# Side-chain replacements in a minibinder against Rpo4

The starting design is an 81-residue helical minibinder that rests its first two helices against a mostly helical surface of DNA-directed RNA polymerase subunit Rpo4.

Target sequence: MIVKNVINEELLTISEAKELLDRIKEERAEDVEEELGYELKKAIRHIDAFSKSDAKKSRALVTNLMELEKMKPEIAIRIADILPGTRDELRSIYAKERFILTTEDLDQMLDLVADVT

Starting design: SALPDGEKTLVLAYRTLVRWFLAQEDPALARTFTAAFLLRTEEYDILNGGRDPAFVREMRRFGAEARKAIARLEEEQRRAQ

Structure prediction before any mutation:
């Protein structure tokens, strides 16, 4: 069995980053409340507002996407964050990539997105 | 609901977090959030159709500088041990 590179723990979806921030805020609650400047609190609020999807569902989607040949960890994260609903949206995610996608490739990816939404 | 132009604000929010973790001398979280910051930067570039290249260039530069600062911090902490 070929051991693939583990999906980089540093590459988090938006939902996963929010979940990590929530744990950091709880762990450091006293420091966060006392030491936070206005800008840091504002930054946290924006991340909270953007992160409405389930972190576990977003990671499951990344894991399933990584089974595909025309996939990279960064692309999988972008798909999980953007949740494209159309072939054109998905093509936009691939615009700078060297992969050539068939209609079958796009539909397969969209099916995986639909499974978690 | 999220604001349509909120992707730029989201990128800036991650930049603030990177600065915070560097100031806390936490290179592991700084590294994790620098990667997240760069992902959001590329997502913004995609979602904005490439229409704000100056901002994207500036954010990529910030990410590169953050990684240099993280590496220096890791070396300093290693030498202090």

Binder helix 1 runs along target L40, A43, I47 and F50. Helix 2 reaches from target L20, L21 and I24 to target R78, D81 and I93, while helix 3 stays mostly clear. All structures and binding outcomes here come from a structure prediction model, not from measurement.

Residues belong to the binder unless marked as the target's. Each variant is made from, and compared with, the running best, initially the starting design.

## G6Y + D26N + F33G

G6 grazes target F50, loop residue D26 forms a salt bridge with target R28, and F33 lies against target L20 and L21. What follows from replacing all three?

The variant is predicted to destabilize the complex greatly, and no reliable pose emerges. Glycine removes a hydrophobic ring and favors helices poorly, making F33G a plausible cause, though the lost charge or added tyrosine may contribute.

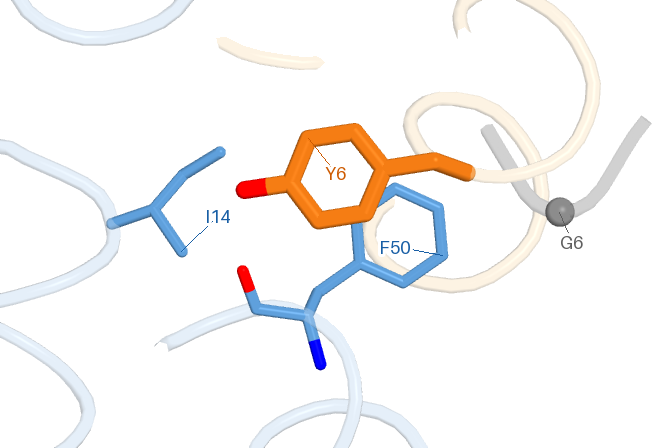
G6Y near target I14 and F50, overlaid on the earlier pose, with the old side chain gray, the new one orange and target residues blue. These views use one predicted model apiece and draw its polar contacts as dashes; the text counts only contacts that most of the models share.

## A36R + R40V + I46W

On helix 2, A36 has no steady partner, R40 touches target I14 and pairs with target D81, and I46 meets target S92 and I93. How does this combination fare?

A large destabilization is predicted. R36 takes over the salt bridge as V40 disengages, and W46 hydrogen-bonds to target S92, but L10, L39 and L47 each lose a contact. The bulky newcomers may make their contacts at the expense of the surrounding fit.

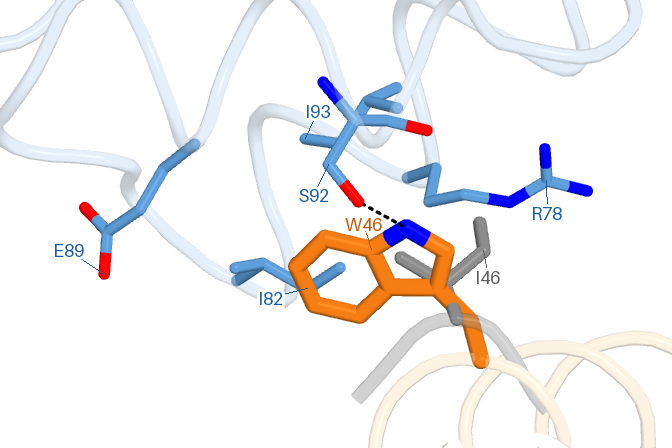
I46W among target R78, I82, E89, S92 and I93.

## F33W + R40N + L47H

F33 covers target L20 and L21, R40 pairs with target D81, and L47 touches target I82. What do a larger ring and two polar replacements do?

Together they are predicted to destabilize the complex severely, leaving the binder without a dependable placement. Crowding at position 33, a lost salt bridge and poorer hydrophobic packing are all possible reasons.

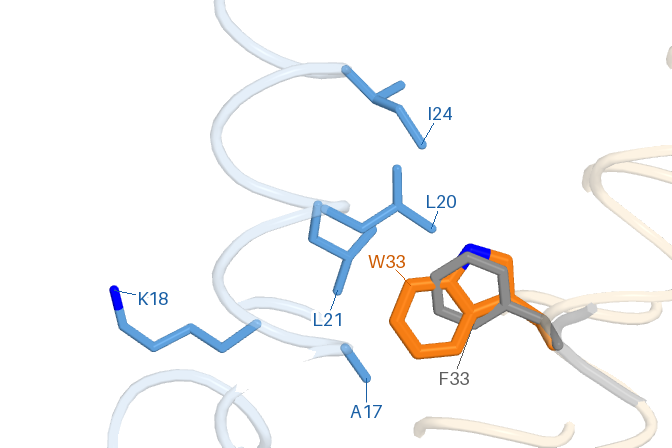
F33W overlaid on the earlier pose, near target A17, L20, L21 and I24.

## L3R + Y14L + E43H

L3 has no steady contact, Y14 touches target A17 and I47, and E43 sits against target R78 and the like-charged target D81. Which way does the balance tip?

This set is predicted to destabilize the complex. R3 stays unengaged, L14 keeps only target I47, and H43 shifts to target I82. L39, R40 and I46 each shed a contact, which may outweigh any relief of charge repulsion.

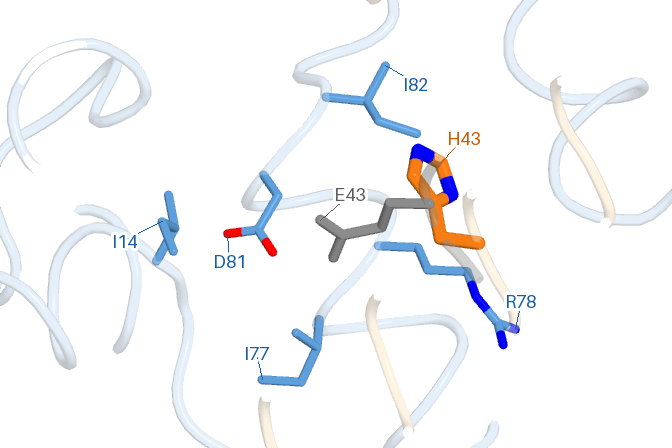
E43H beside target R78, D81 and I82.

## L10W + A13I + F21Y

Along helix 1, L10 meets target I14, I47 and F50, A13 faces target A43, and F21 touches target I24. What happens when all three grow?

The predicted complex is far less stable. The binder adopts a different pose, with W10 and I13 near target L21 and Y21 hydrogen-bonded to target H46. The original arrangement probably cannot accommodate the combined bulk.

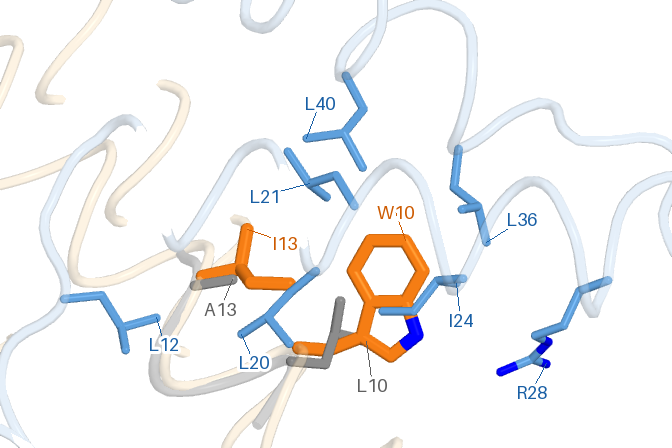
L10W + A13I near target L20, L21, I24 and L40, with the old binder overlaid on the new pose.

## Y14L + F33M + L39R

Y14 contacts target A17 and I47, F33 contacts target L20 and L21, and L39 lies against target L11, E74 and I77. What comes of exchanging two rings and adding a charge?

The replacements are predicted to destabilize the complex sharply. No trustworthy pose is available to explain why. Flexible methionine may substitute poorly for a flat ring, but its effect is not isolated.

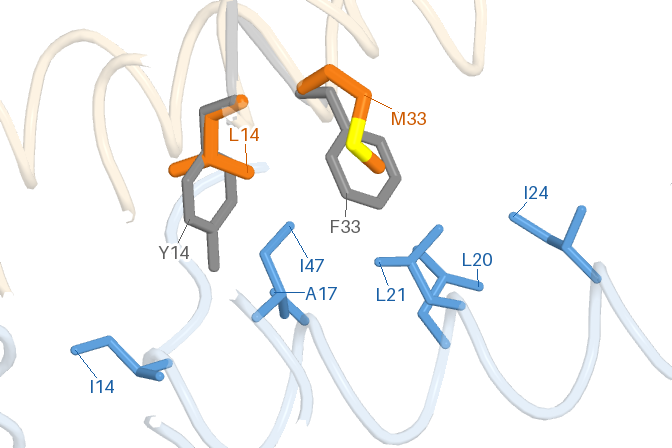
Y14L + F33M overlaid on the earlier pose, near target A17, L20, L21 and I47.

## L10K + L39M + L47F

Three leucines change: L10 by target I14, I47 and F50, L39 by target L11, E74 and I77, and L47 by target I82. How does the complex respond?

Destabilization is predicted. K10 loses target I47, while M39 keeps the same partners. F47 spreads onto target S92 and I93, which I46 gives up. A charge in a hydrophobic patch and competition between neighbors are both plausible costs.

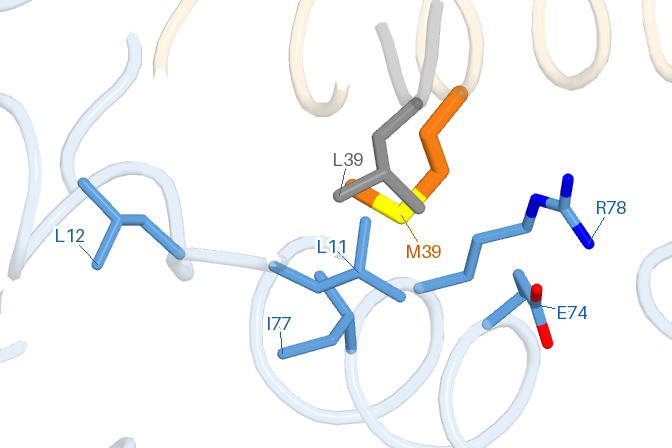
L39M beside target L11, E74 and I77.

## I46F

I46, late in helix 2, rests on target S92 and I93. What does an aromatic side chain do here?

Phenylalanine is predicted to destabilize the complex. It touches the same two residues, and R60 no longer sits near the like-charged target K96, so the contacts do not explain the result.

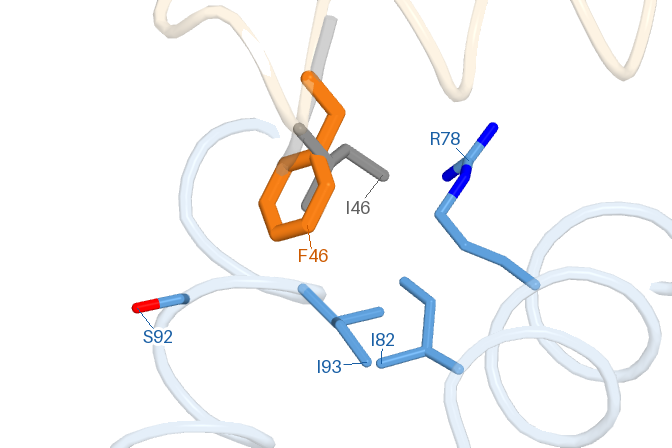
I46F with target R78, I82, S92 and I93.

## L17A

L17, in helix 1, lies against target L21 and I47. What is the effect of trimming it to a methyl group?

Alanine is predicted to stabilize the complex, and this variant becomes the running best. A17 only brushes target L40, and L10 loses target I14, but F21 gains target L21 while W20 and Q24 reach target D31. A small, helix-friendly residue may let its neighbors settle more closely.

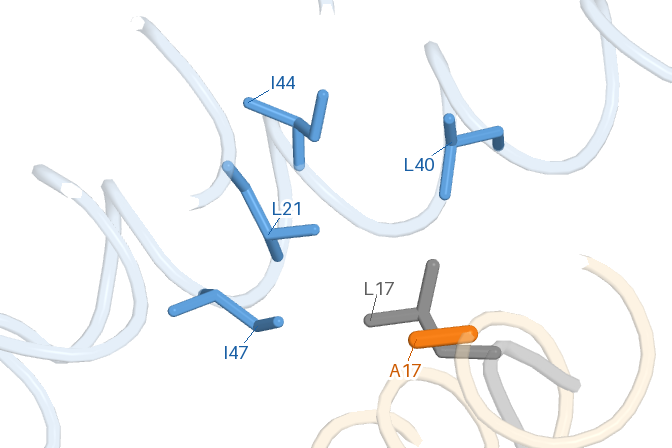
L17A among target L21, L40, I44 and I47.

## F21M + Q24D + A35G

F21 now covers target L21 and I24, Q24 touches target D31, and A35 skims target E10 and L11. Where do these replacements lead?

They are predicted to destabilize the complex. D24 forms a salt bridge with target R28, but M21 and G35 hardly reach the target, and W20 loses target D31 and V32. The new charge pair seemingly cannot offset thinner packing and a glycine within helix 2.

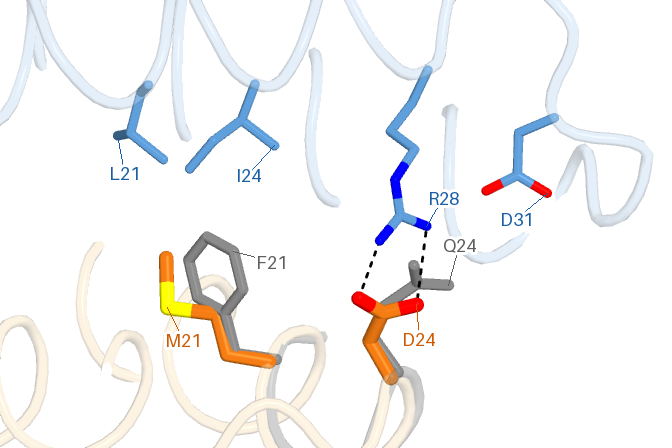
F21M + Q24D near target L21, I24, R28 and D31.

## L39T

L39 sits against target L11, E74 and I77. Does a shorter, more polar side chain make a difference?

Predicted stability is essentially unchanged, and the running best keeps leucine. T39 only grazes target L11, I77 and D81, suggesting that leucine's contacts here contribute little overall.

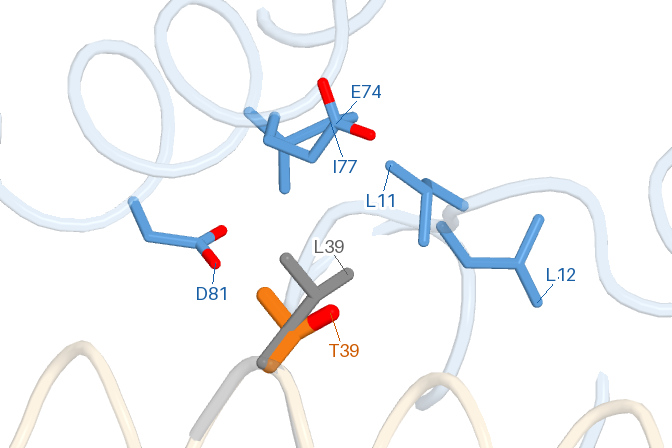
L39T near target L11, E74, I77 and D81.

## E7V + L10R + E43L

E7 brushes target F50, L10 rests on target I47 and F50, and E43 adjoins target R78 and D81. What results from removing two acids and introducing an arginine?

The combination is predicted to destabilize the complex heavily. V7 scarcely reaches target I82, L43 meets target R78 and I82, and R10 touches target I14 and F50. Like lysine before it, arginine loses target I47, hinting that positive charge suits this hydrophobic site poorly.

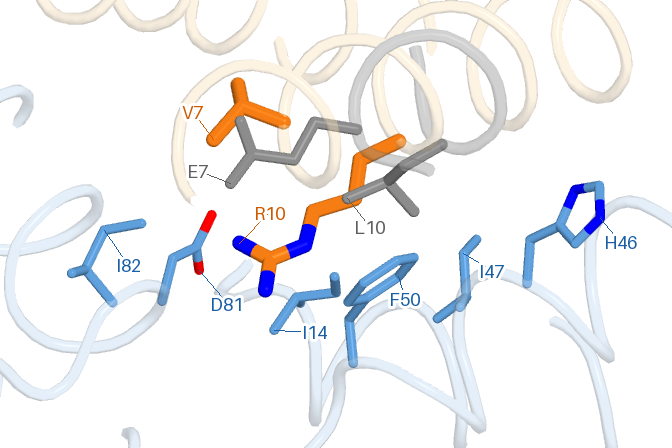
E7V + L10R near target I14, I47, F50 and I82.

## G6M + A13I + F33V

G6 lies at the edge of target F50, A13 meets target A43 and I47, and F33 spans target A17, L20 and L21. What if the first two grow and the third shrinks?

A far less stable complex is predicted, with no well-defined pose. Isoleucine may crowd the close approach at position 13, and valine may underfill the space at 33; the two cannot be separated here.

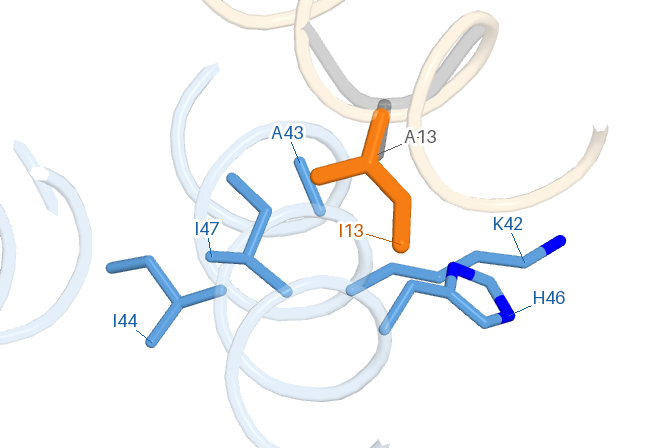
A13I overlaid on the earlier pose, near target A43, H46 and I47.

## F33S

The F33 ring lies across target A17, L20 and L21. How does serine fare in its place?

This replacement alone is predicted to destabilize the complex greatly, and the binder's placement becomes uncertain. A small polar group presumably cannot cover that hydrophobic patch. Position 33 could therefore also account for much of the loss in earlier variants that alter it.

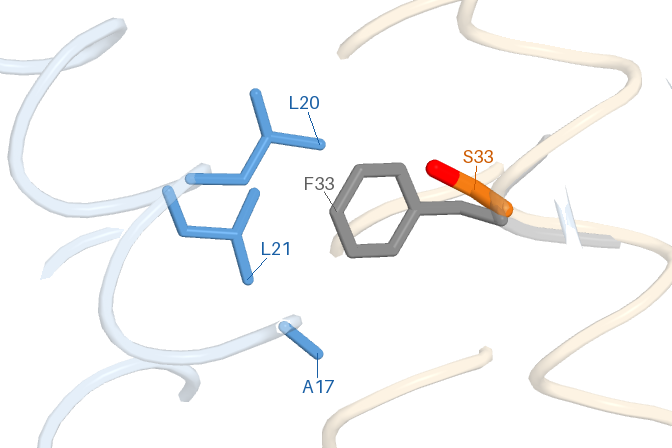
F33S beside target A17, L20 and L21.

## E7L + W20Y + E43T

E7 grazes target F50, W20 spreads over target I24, R28, D31, V32, L36 and L40, and E43 abuts target R78 and D81. What is the net effect?

The variant is predicted to stabilize the complex and becomes the running best. L7 settles against target F50, Y20 keeps target L36 and L40, and T43 hydrogen-bonds to target R78. Better hydrophobic matching and less repulsion from target D81 may both help, though no replacement can take sole credit.

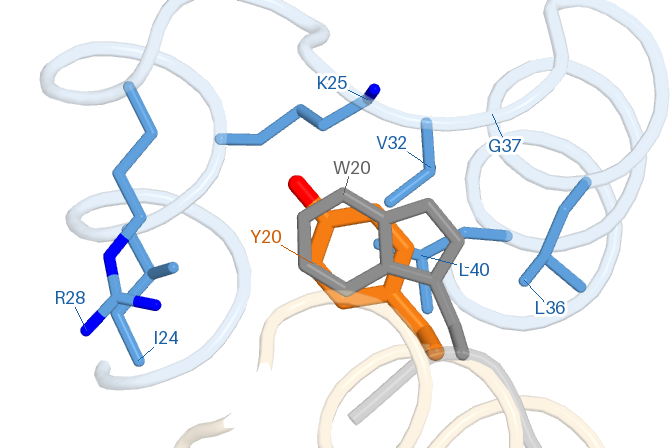
W20Y among target I24, R28, V32, L36 and L40.

## T9N + T32K + L39Y

T9 touches target H46, T32 touches target L12, and L39 meets target L11, E74 and I77. How do these replacements compare?

They are predicted to destabilize the complex substantially. N9 loses its partner, K32 retains target L12, and Y39 hydrogen-bonds to the backbone of target E74 while leaving target L11. The lost histidine contact or added bulk may matter, but the contacts do not readily explain so large a decline.

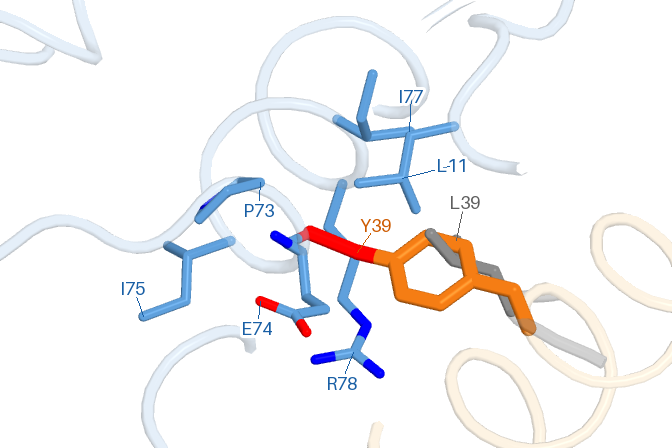
L39Y near target L11, E74, I77 and R78.

## Y14L + Q24E + N48T

Y14 now rests on target A17, Q24 skims target R28, D31 and V32, and N48 has no steady partner. What does this trio do?

Stabilization is predicted, and all three replacements enter the running best. L14 meets target I14, while T48 remains unengaged. E24 forms a salt bridge with target R28 and a hydrogen bond to the backbone of target V32, plausibly outweighing repulsion from target D31. Y14L also occurs in two less favorable variants, so its context probably matters.

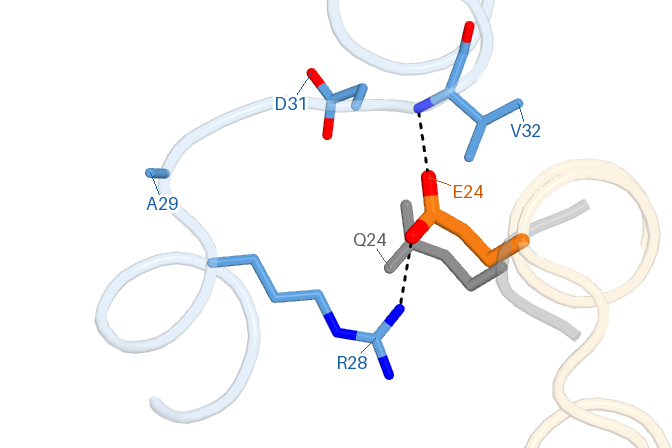
Q24E with target R28, A29, D31 and V32.

## L3Y + L39N + I46W

L3 now contacts target F50 and I82, L39 contacts target L11, E74 and I77, and I46 contacts target R78 and K96. What do two rings and an amide bring?

The set is predicted to destabilize the complex, so the running best stands. Y3 keeps both partners, N39 keeps only target L11, and W46 adds target I93 and E97. However, L7 loses target F50, L14 loses target I14, and D45 loses its salt bridge with target K96. The larger rings may be displacing their neighbors.

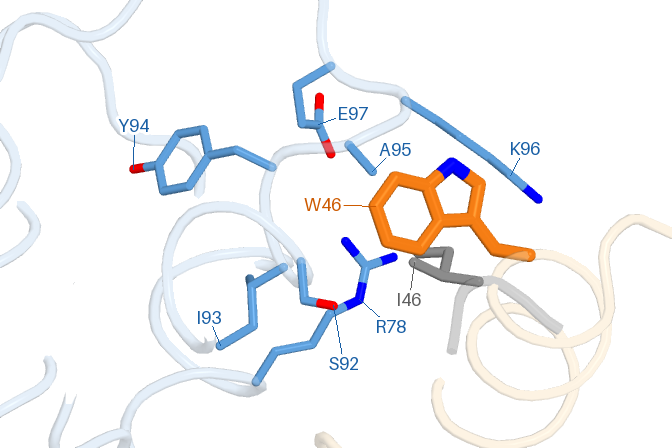
I46W among target R78, I93, K96 and E97.

## The final design

The overall best carries E7L + Y14L + L17A + W20Y + Q24E + E43T + N48T. It is predicted to form a far more stable complex than the start, with a confidently modelled interface.

Final sequence: SALPDGLKTLVLALRTAVRYFLAEEDPALARTFTAAFLLRTETYDILTGGRDPAFVREMRRFGAEARKAIARLEEEQRRAQ

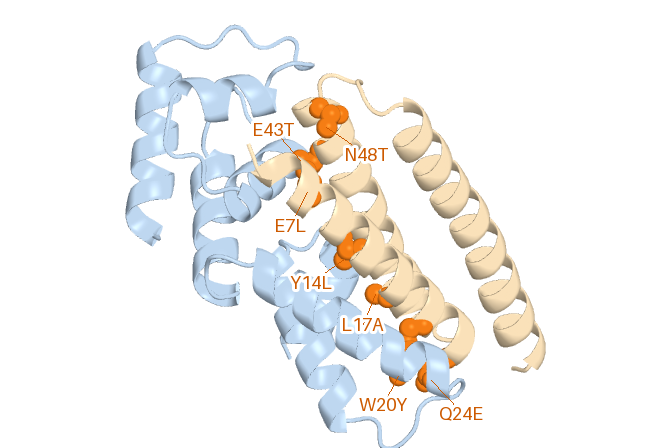
The whole final complex, with the target pale blue, the binder pale orange and side chains that differ from the start as orange spheres.

## What Rpo4 wants from a binder

The clearest predicted preferences come from single replacements: phenylalanine at 33 against target A17, L20 and L21, alanine over leucine at 17, and isoleucine over phenylalanine at 46. Position 39 accepts leucine or threonine.

Less directly, the predictions favor leucines at 7 and 10 around target F50, a small residue at 13 facing target A43, and phenylalanine at 21 over target L21 and I24. Around this hydrophobic center, the favored design pairs E24 and D26 with target R28, R40 with target D81, and D45 with target K96, while neutral T43 hydrogen-bonds to target R78.

The predictions argue against replacing F33, placing positive charge at 10, enlarging 13, or putting an aromatic ring at 46. They tend to favor side chains that leave room for their neighbors over those that simply touch more of the target.